# Side-chain replacements in a minibinder against a bacterial monooxygenase

The target is a bacterial monooxygenase: MALTVNLYYTGKNGSAQQFAKEMIDQGVVAAIKAEPGNLKYDYFIPYDDPETLLLIDSWADQASLDAHHASPMMKQLAELREKYDLHMRVERYVSDDRGDDVDEQFIRK

The starting binder is: PEFKSLAEVIAYLRAREREVVALAERELGMDLGPRRTYSLDEGDMDILLEMTRRNFPDAYRYARKEGLLQELIFII

The two are predicted to dock like this:
Amino acid sequence: MALTVNLYYTGKNGSAQQFAKEMIDQGVVAAIKAEPGNLKYDYFIPYDDPETLLLIDSWADQASLDAHHASPMMKQLAELREKYDLHMRVERYVSDDRGDDVDEQFIRK
Amino acid sequence: PEFKSLAEVIAYLRAREREVVALAERELGMDLGPRRTYSLDEGDMDILLEMTRRNFPDAYRYARKEGLLQELIFII
């Protein structure tokens, strides 16, 4: 079953958004998206809180996520988080793969 | 055991996953459920780090030495 981890990074003086820019500019986001089993790795900013960065981080299974956590890039990520003094909150969810085809009627094309 | 990589730490903790989950539930006062859904703030993460220091000291020491203590939270 697919896993989704929501990571809320809170910084100050724009540090969370600077972190995201550096992750993109260094090609780290692209590298993560190319990893086997990555389903999503997207940044969002809460509309009324520009000092918080939400990462929606989805993986096909626990084994794919464990392989990501075993990779040498974890040191790079840790160093970047420390550089920008980010404070973190985390949520973990598992996808409900019993999706209902009736939901398709609500999807605009 | 002395660890040389995050991969070794992950393998070690996954082999003990039932114990790790049970300890985390007790320390956090949470029922994670069969799918381990949760929401953790910084205080909760500090509790998990202390739990790891007490119960899995070799993993804690490796992560502390390498500057990867927050990454232990993601692994657990």
């Amino acid at each position: 079953m697919a896993l989704t981890v929501n990571l809320y990074y809170t910084g100050k003086n724009g540090s969370a958004q600077q972190f995201a820019k550096e992750m993109i500019d260094q090609g780290v986001v692209a590298a993560i998206k190319a990893e086997p089993g990555n389903l999503k790795y997207d940044y969002f900013i809460p509309y009324d809180d520009p000092e918080t960065l939400l990462l929606i981080d989805s993986w096909a299974d626990q084994a794919s996520l464990d392989a990501h956590h075993a990779s040498p890039m974890m040191k790079q990520l840790a160093e970047l988080r420390e550089k920008y003094d980010l404070h973190m909150r985390v949520e973990r969810y598992v996808s409900d793969d019993r999706g209902d085809d009736v939901d398709e009627q609500f999807i605009r094309k | 055991p002395e660890f040389k990589s995050l991969a070794e730490v992950i393998a070690y903790l996954r082999a003990r996953e039932r114990e790790v989950v049970a300890l985390a539930e007790r320390e956090l006062g949470m029922d994670l459920g069969p799918r381990r859904t949760y929401s953790l703030d910084e205080g909760d993460m500090d509790i998990l780090l202390e739990m790891t220091r007490r119960n899995f000291p070799d993993a804690y020491r490796y992560a502390r030495k390498e500057g990867l203590l927050q990454e232990l939270i993601f692994i657990i």

All structures and effects on binding described here come from computation, not experiment.

## 1. p.Met45Gln

Binder Met45, in helix 2, rests against target Met88. What does glutamine do here?

Predicted affinity rises sharply, and the variant becomes the reference, the design on which the next replacements are made. Gln45 hydrogen-bonds to the backbone of Met88, and contacts form elsewhere with target Lys75, Arg81 and Val90. The gain may reflect this wider adjustment as much as the new bond.

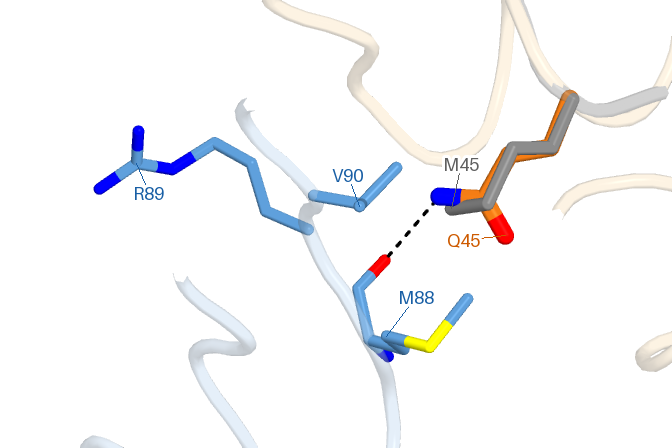
Position 45 in p.Met45Gln, with the old side chain gray, the new one orange, and target Met88, Arg89 and Val90 blue. These views use one predicted model apiece and draw its polar contacts as dashes; only those that persist from model to model count as bonds in the text.

## 2. p.Glu71Ile

In helix 4, binder Glu71 touches target Met74 and forms a salt bridge with target Arg81. How does isoleucine compare?

It scores about level with the reference and is not kept. Ile71 lies against target His69 and Met74, so nonpolar contact plausibly offsets the lost bridge.

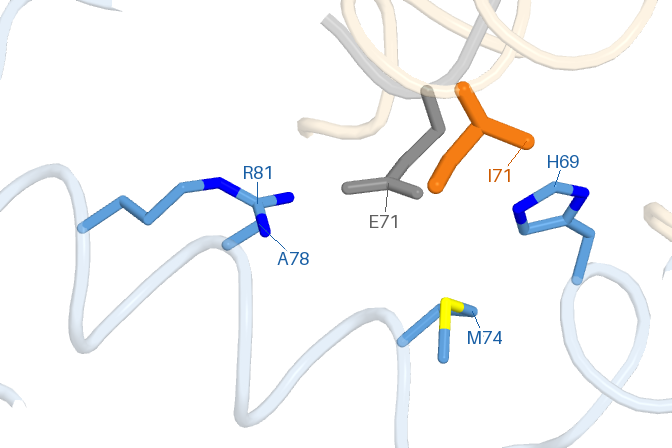
The p.Glu71Ile replacement beside target His69, Met74 and Arg81.

## 3. p.Phe74Tyr

Binder Phe74, also in helix 4, nestles among target Leu7, His69 and Met88. What follows from adding a hydroxyl?

The variant scores far below the reference. Tyr74 keeps the same neighbors, so the contacts explain little; burying a polar hydroxyl may be costly.

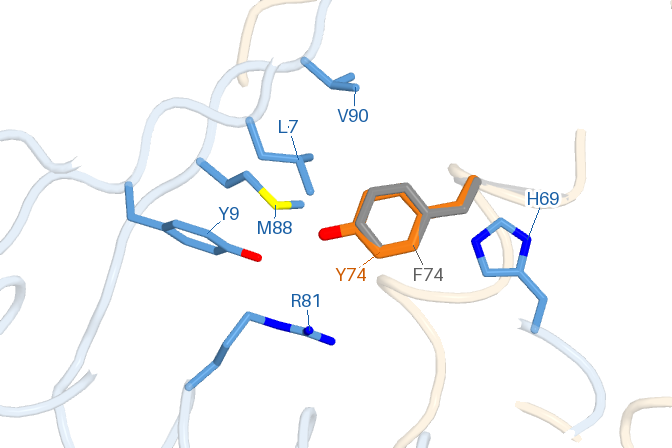
The p.Phe74Tyr replacement among target Leu7, His69, Met88 and Val90.

## 4. p.Leu6Met

Leu6, in the binder's first helix, leans on target Met74. How does methionine fare?

Predicted affinity rises, and Met6 joins the reference. It only grazes target His69 and Ala70, while binder Arg14 gains contact with target Gln62 and several contacts elsewhere disappear. These shifts offer no clear explanation.

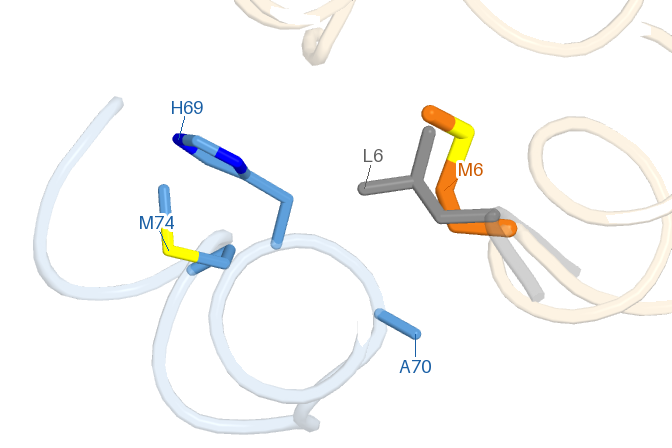
The p.Leu6Met replacement near target His69, Ala70 and Met74.

## 5. p.Ala7Met

Neighboring binder Ala7 just brushes target Ala70. Does a longer side chain matter?

Predicted affinity hardly moves, and alanine stays. Met7 makes the same glancing contact, suggesting a position at the rim of the interface.

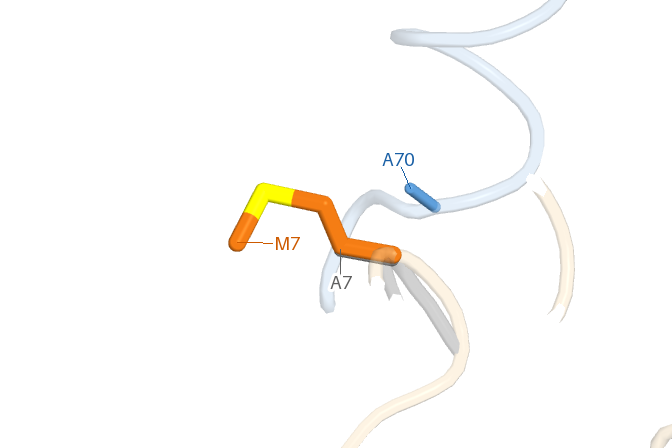
The p.Ala7Met replacement opposite target Ala70.

## 6. p.Gln45Met

Binder Gln45 hydrogen-bonds to the backbone of target Met88. What happens if methionine returns, now alongside Met6?

The variant roughly ties with the reference, which retains Gln45. Met45 trades the bond for packing against Met88, and binder Phe74 loses touch with that residue. Glutamine's earlier advantage therefore seems to depend on the surrounding sequence.

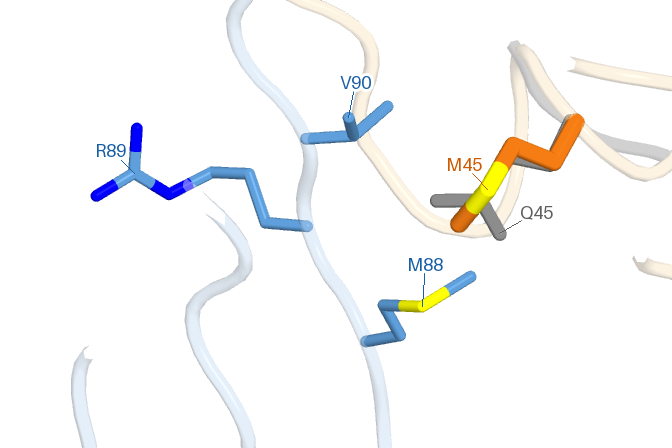
The p.Gln45Met replacement beside target Met88, Arg89 and Val90.

## 7. p.Gly67Ile

Binder Gly67, in the loop before helix 4, scarcely reaches target Ala78. What does a branched side chain bring?

A large fall in predicted affinity follows. Ile67 meets target His69 and Met74, but binder Arg35 and Arg36 lose their backbone hydrogen bonds to target Arg92. The added bulk, or the loss of glycine's backbone freedom, probably shifts the binder's position.

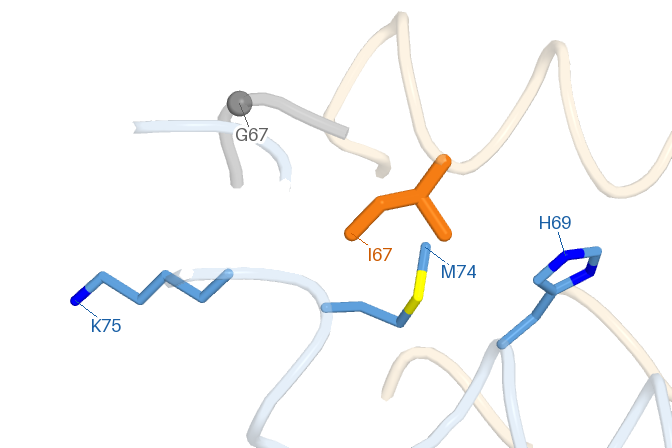
The p.Gly67Ile replacement near target His69, Met74 and Lys75, with the old binder superimposed on the new pose.

## 8. p.Tyr38Asn + p.Ser39Trp

In the binder's strand, Tyr38 lies against target Arg92 and pairs with it backbone to backbone, while Ser39 skims target Arg89, Val90 and Glu91. What comes of replacing both?

Predicted affinity falls steeply. Trp39 reaches target Tyr8, Arg89 and Glu91, but Asn38 keeps only faint contacts, and binder residues 35, 36 and 38 lose their hydrogen bonds to Arg92. Disrupted strand pairing is a likely cause, though this variant cannot apportion the blame.

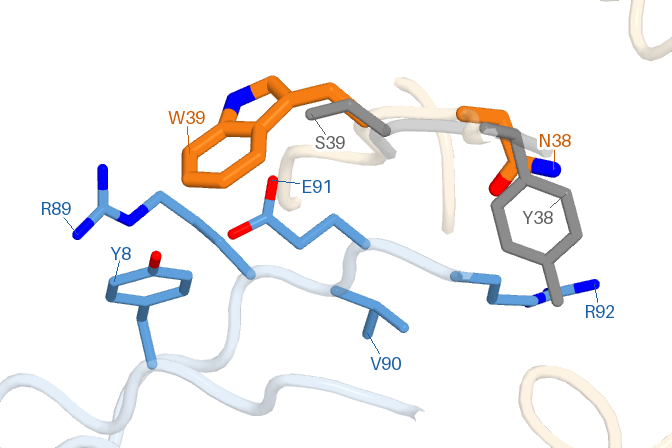
The p.Tyr38Asn + p.Ser39Trp replacements facing target Tyr8 and Arg89 through Arg92.

## 9. p.Arg35Pro

Binder loop residue Arg35 touches target Met1 and Val94 and hydrogen-bonds to target Arg92 and Ser95. How does proline compare?

It scores about the same, and arginine remains. Pro35 keeps only the Val94 contact, while binder Arg36 settles against Arg92. The other interactions of Arg35 appear dispensable or readily compensated.

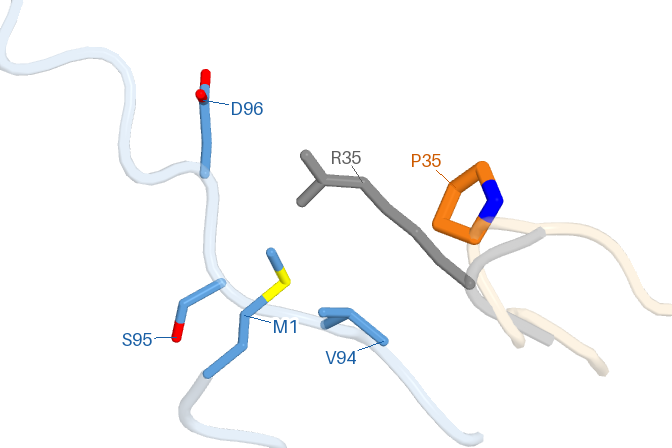
The p.Arg35Pro replacement near target Met1, Val94 and Ser95.

## 10. p.Ser39Tyr

Binder Ser39 has only light contact with target Arg89, Val90 and Glu91. What does an aromatic ring do here with binder Tyr38 intact?

Predicted affinity holds steady, so serine stays. Tyr39 lies across Arg89 and Glu91 without evident benefit. This tolerance hints that losing Tyr38 hurts variant 8, although tryptophan is bulkier than tyrosine.

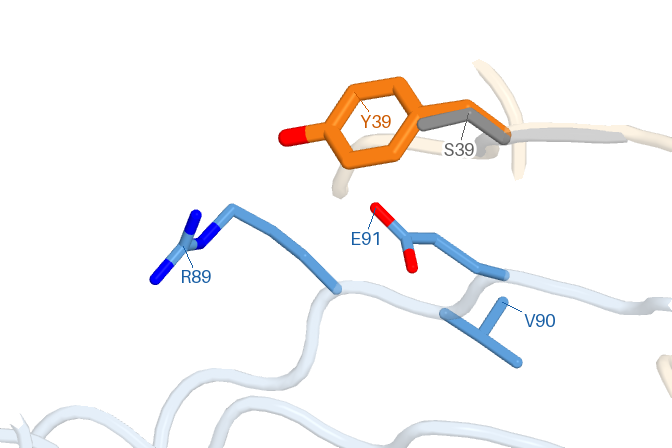
The p.Ser39Tyr replacement alongside target Arg89, Val90 and Glu91.

## 11. p.Arg35Ile + p.Ile76Lys

Binder Arg35 contacts target Met1, Arg92, Val94 and Ser95, and the binder's terminal Ile76 grazes Arg92. How does this pair fare?

It scores below the reference. Ile35 retains only Val94, and Lys76 finds no lasting partner. Since proline is tolerated at 35, a new positive charge near Arg92 is a possible cause, but neither replacement is tested alone.

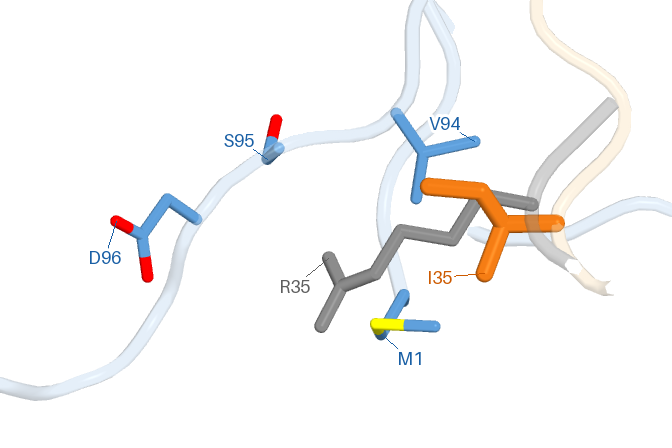
The p.Arg35Ile replacement near target Met1, Val94 and Ser95.

## 12. p.Glu71Val + p.Phe74Glu

Binder Glu71 engages target Met74 and Arg81, while binder Phe74 sits among target Leu7, His69, Met88 and Val90. What if the negative charge moves one helical turn along?

The variant lands far below the reference. Val71 touches His69 and Met74, and Glu74 gains a hydrogen bond to His69 and a salt bridge with Arg81. Because isoleucine is tolerated at 71, the loss of aromatic packing at 74 is the likelier cause.

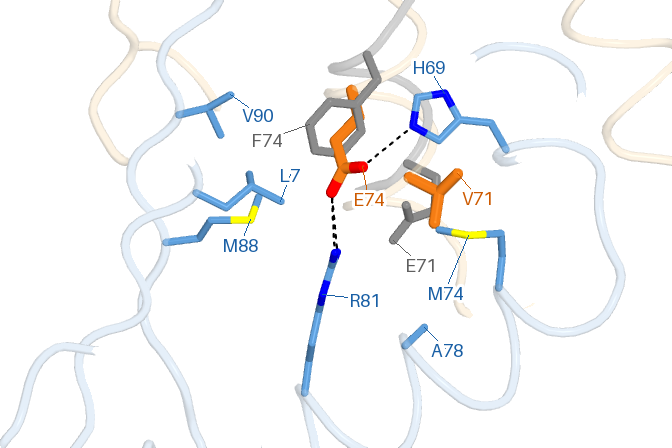
The p.Glu71Val + p.Phe74Glu replacements among target Leu7, His69, Met74, Arg81 and Met88.

## 13. p.Arg14Lys + p.Leu68Met

In helix 1, binder Arg14 touches target Gln62 and forms a salt bridge with target Asp66; in helix 4, binder Leu68 rests on target Met74 and Lys75. Do two conservative replacements matter?

Predicted affinity is essentially unchanged, and neither is kept. Lys14 preserves the bridge and Met68 keeps both neighbors, which seems enough despite some packing lost elsewhere.

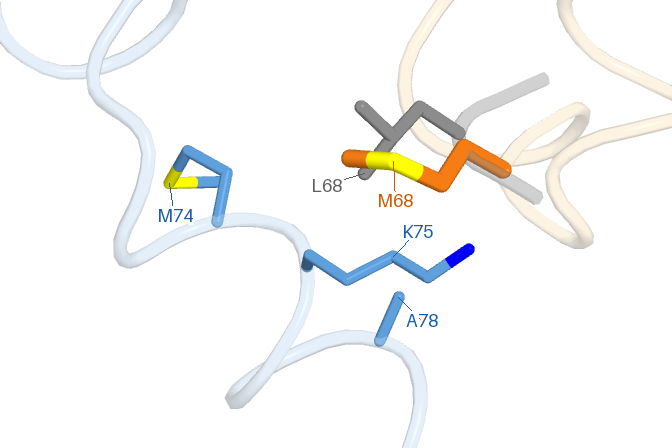
The p.Leu68Met replacement beside target Met74, Lys75 and Ala78.

## 14. p.Tyr62Phe + p.Glu71Ile

Binder Tyr62, in helix 3, has no stable contact with the target, whereas binder Glu71 meets target Met74 and Arg81. What results when both become more hydrophobic?

The variant scores above the reference and takes its place. Ile71 presses on target His69 and Met74, binder Gln70 hydrogen-bonds to Arg81, and Phe62 stays off the interface. Ile71 alone is neutral in variant 2, so Phe62 may help within the binder's fold, but the background now includes Met6 and the credit is unresolved.

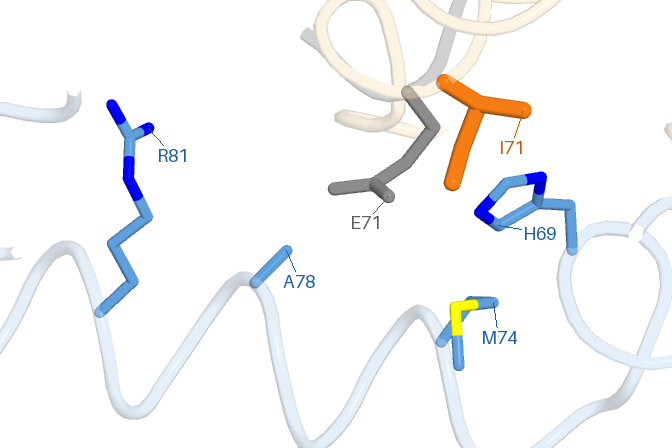
The p.Glu71Ile replacement facing target His69, Met74 and Arg81.

## 15. p.Arg36Glu

Binder loop residue Arg36 hydrogen-bonds through its backbone to target Arg92, with the two positive charges close together. What does reversing its charge do?

Predicted affinity falls. Glu36 only brushes target Arg92 and Val94, and the backbone bonds from binder residues 35 and 36 give way to one from Pro34. Rearranging the loop apparently outweighs any relief from repulsion.

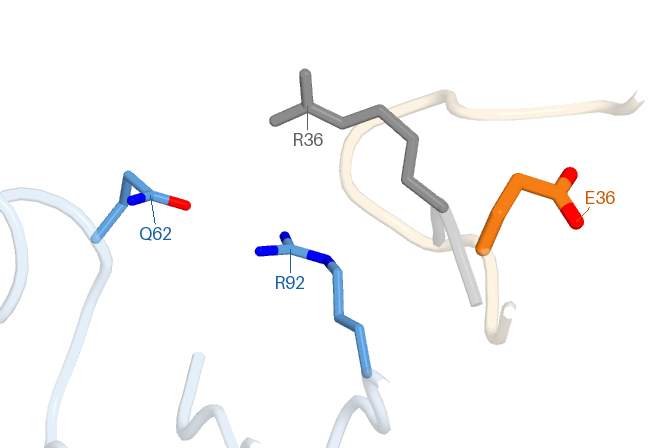
The p.Arg36Glu replacement with target Gln62 and Arg92.

## 16. p.Ala7Lys + p.Arg35Ile

Binder Ala7 skims target Ala70, and binder Arg35 contacts target Arg92, Val94 and Ser95. How does Ile35 fare with this different partner?

The pair scores on a par with the reference and is set aside. Lys7 rests on Ala70 and Ile35 on Val94. This adds to the suspicion about Lys76 in variant 11, unless Lys7 masks a loss.

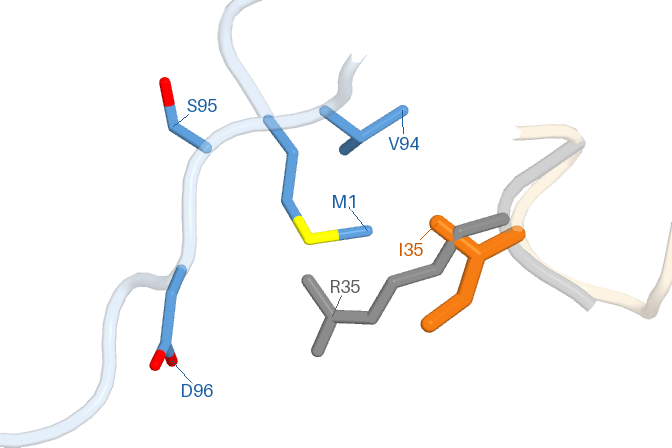
The p.Arg35Ile replacement beside target Val94, Ser95 and Asp96.

## 17. p.Arg14Leu

Binder Arg14 touches target Gln62 and pairs its charge with target Asp66. What is the effect of leucine?

This variant scores below the reference. Leu14 still reaches Asp66 but cannot form a salt bridge. Together with the tolerance of lysine in variant 13, this suggests that positive charge matters here.

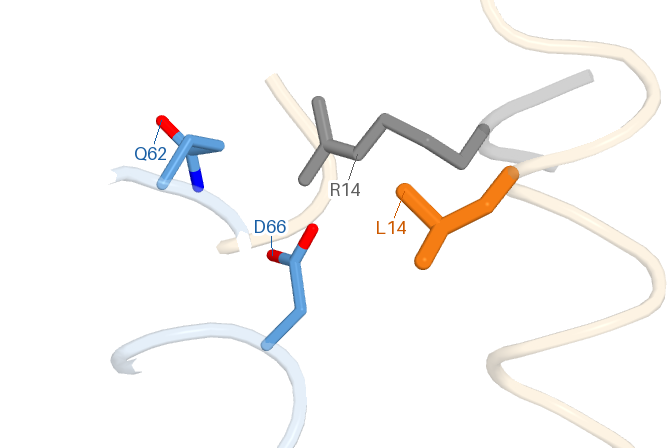
The p.Arg14Leu replacement opposite target Gln62 and Asp66.

## 18. p.Ile10Val + p.Arg35Gly

Binder Ile10, in helix 1, fits against target Asp66, His69 and Ala70, while binder Arg35 meets target Arg92, Val94 and Ser95. What happens when both shrink?

Predicted affinity falls, and the reference stands. Val10 loses His69, and Gly35 keeps only the backbone bond to Arg92. Reduced packing at either site, or a more flexible loop, could be responsible.

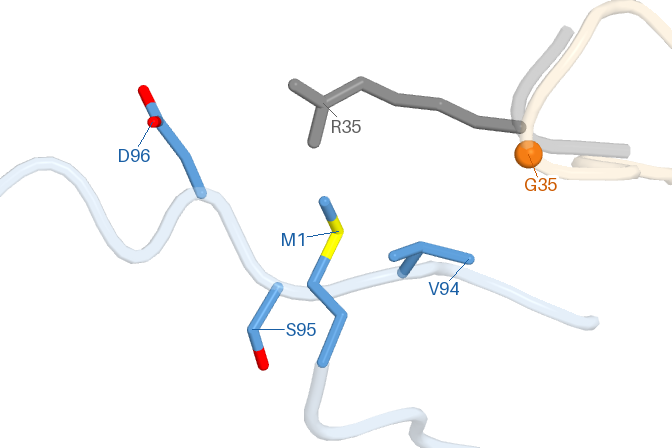
The p.Arg35Gly replacement near target Met1, Val94 and Ser95.

## What the predictions favor

The best design is variant 14, which carries p.Leu6Met + p.Met45Gln + p.Tyr62Phe + p.Glu71Ile and scores far above the start, with a confidently predicted interface.

Its sequence is: PEFKSMAEVIAYLRAREREVVALAERELGMDLGPRRTYSLDEGDQDILLEMTRRNFPDAYRFARKEGLLQILIFII

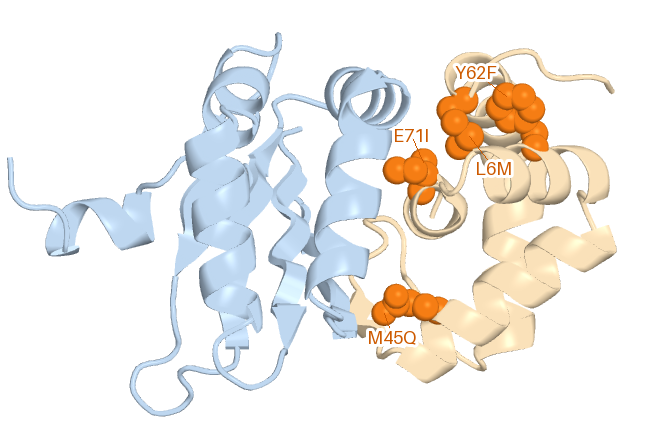
The final complex, with the target pale blue, the binder pale orange and side chains that differ from the start as orange spheres.

The predictions favor a nonpolar ring at binder position 74, against target Leu7, His69 and Val90, with hydrophobic side chains at binder positions 10 and 68 covering the target's helical surface. They also favor a positive charge at binder position 14, facing target Asp66. Along the target's strand, binder Tyr38 and Leu40 supply backbone pairing, supported by the loop around binder Arg36.

Within the binder, Met6 helps for unclear reasons, Gln45 helps depending on context, and Phe62 and Ile71 help as a pair. Positions 7, 35 and 39 tolerate some variety. The changes to avoid are a hydroxyl or charge at 74, bulk at Gly67, an acid at 36, loss of the charge at 14, and replacements that loosen the pairing with target Arg92.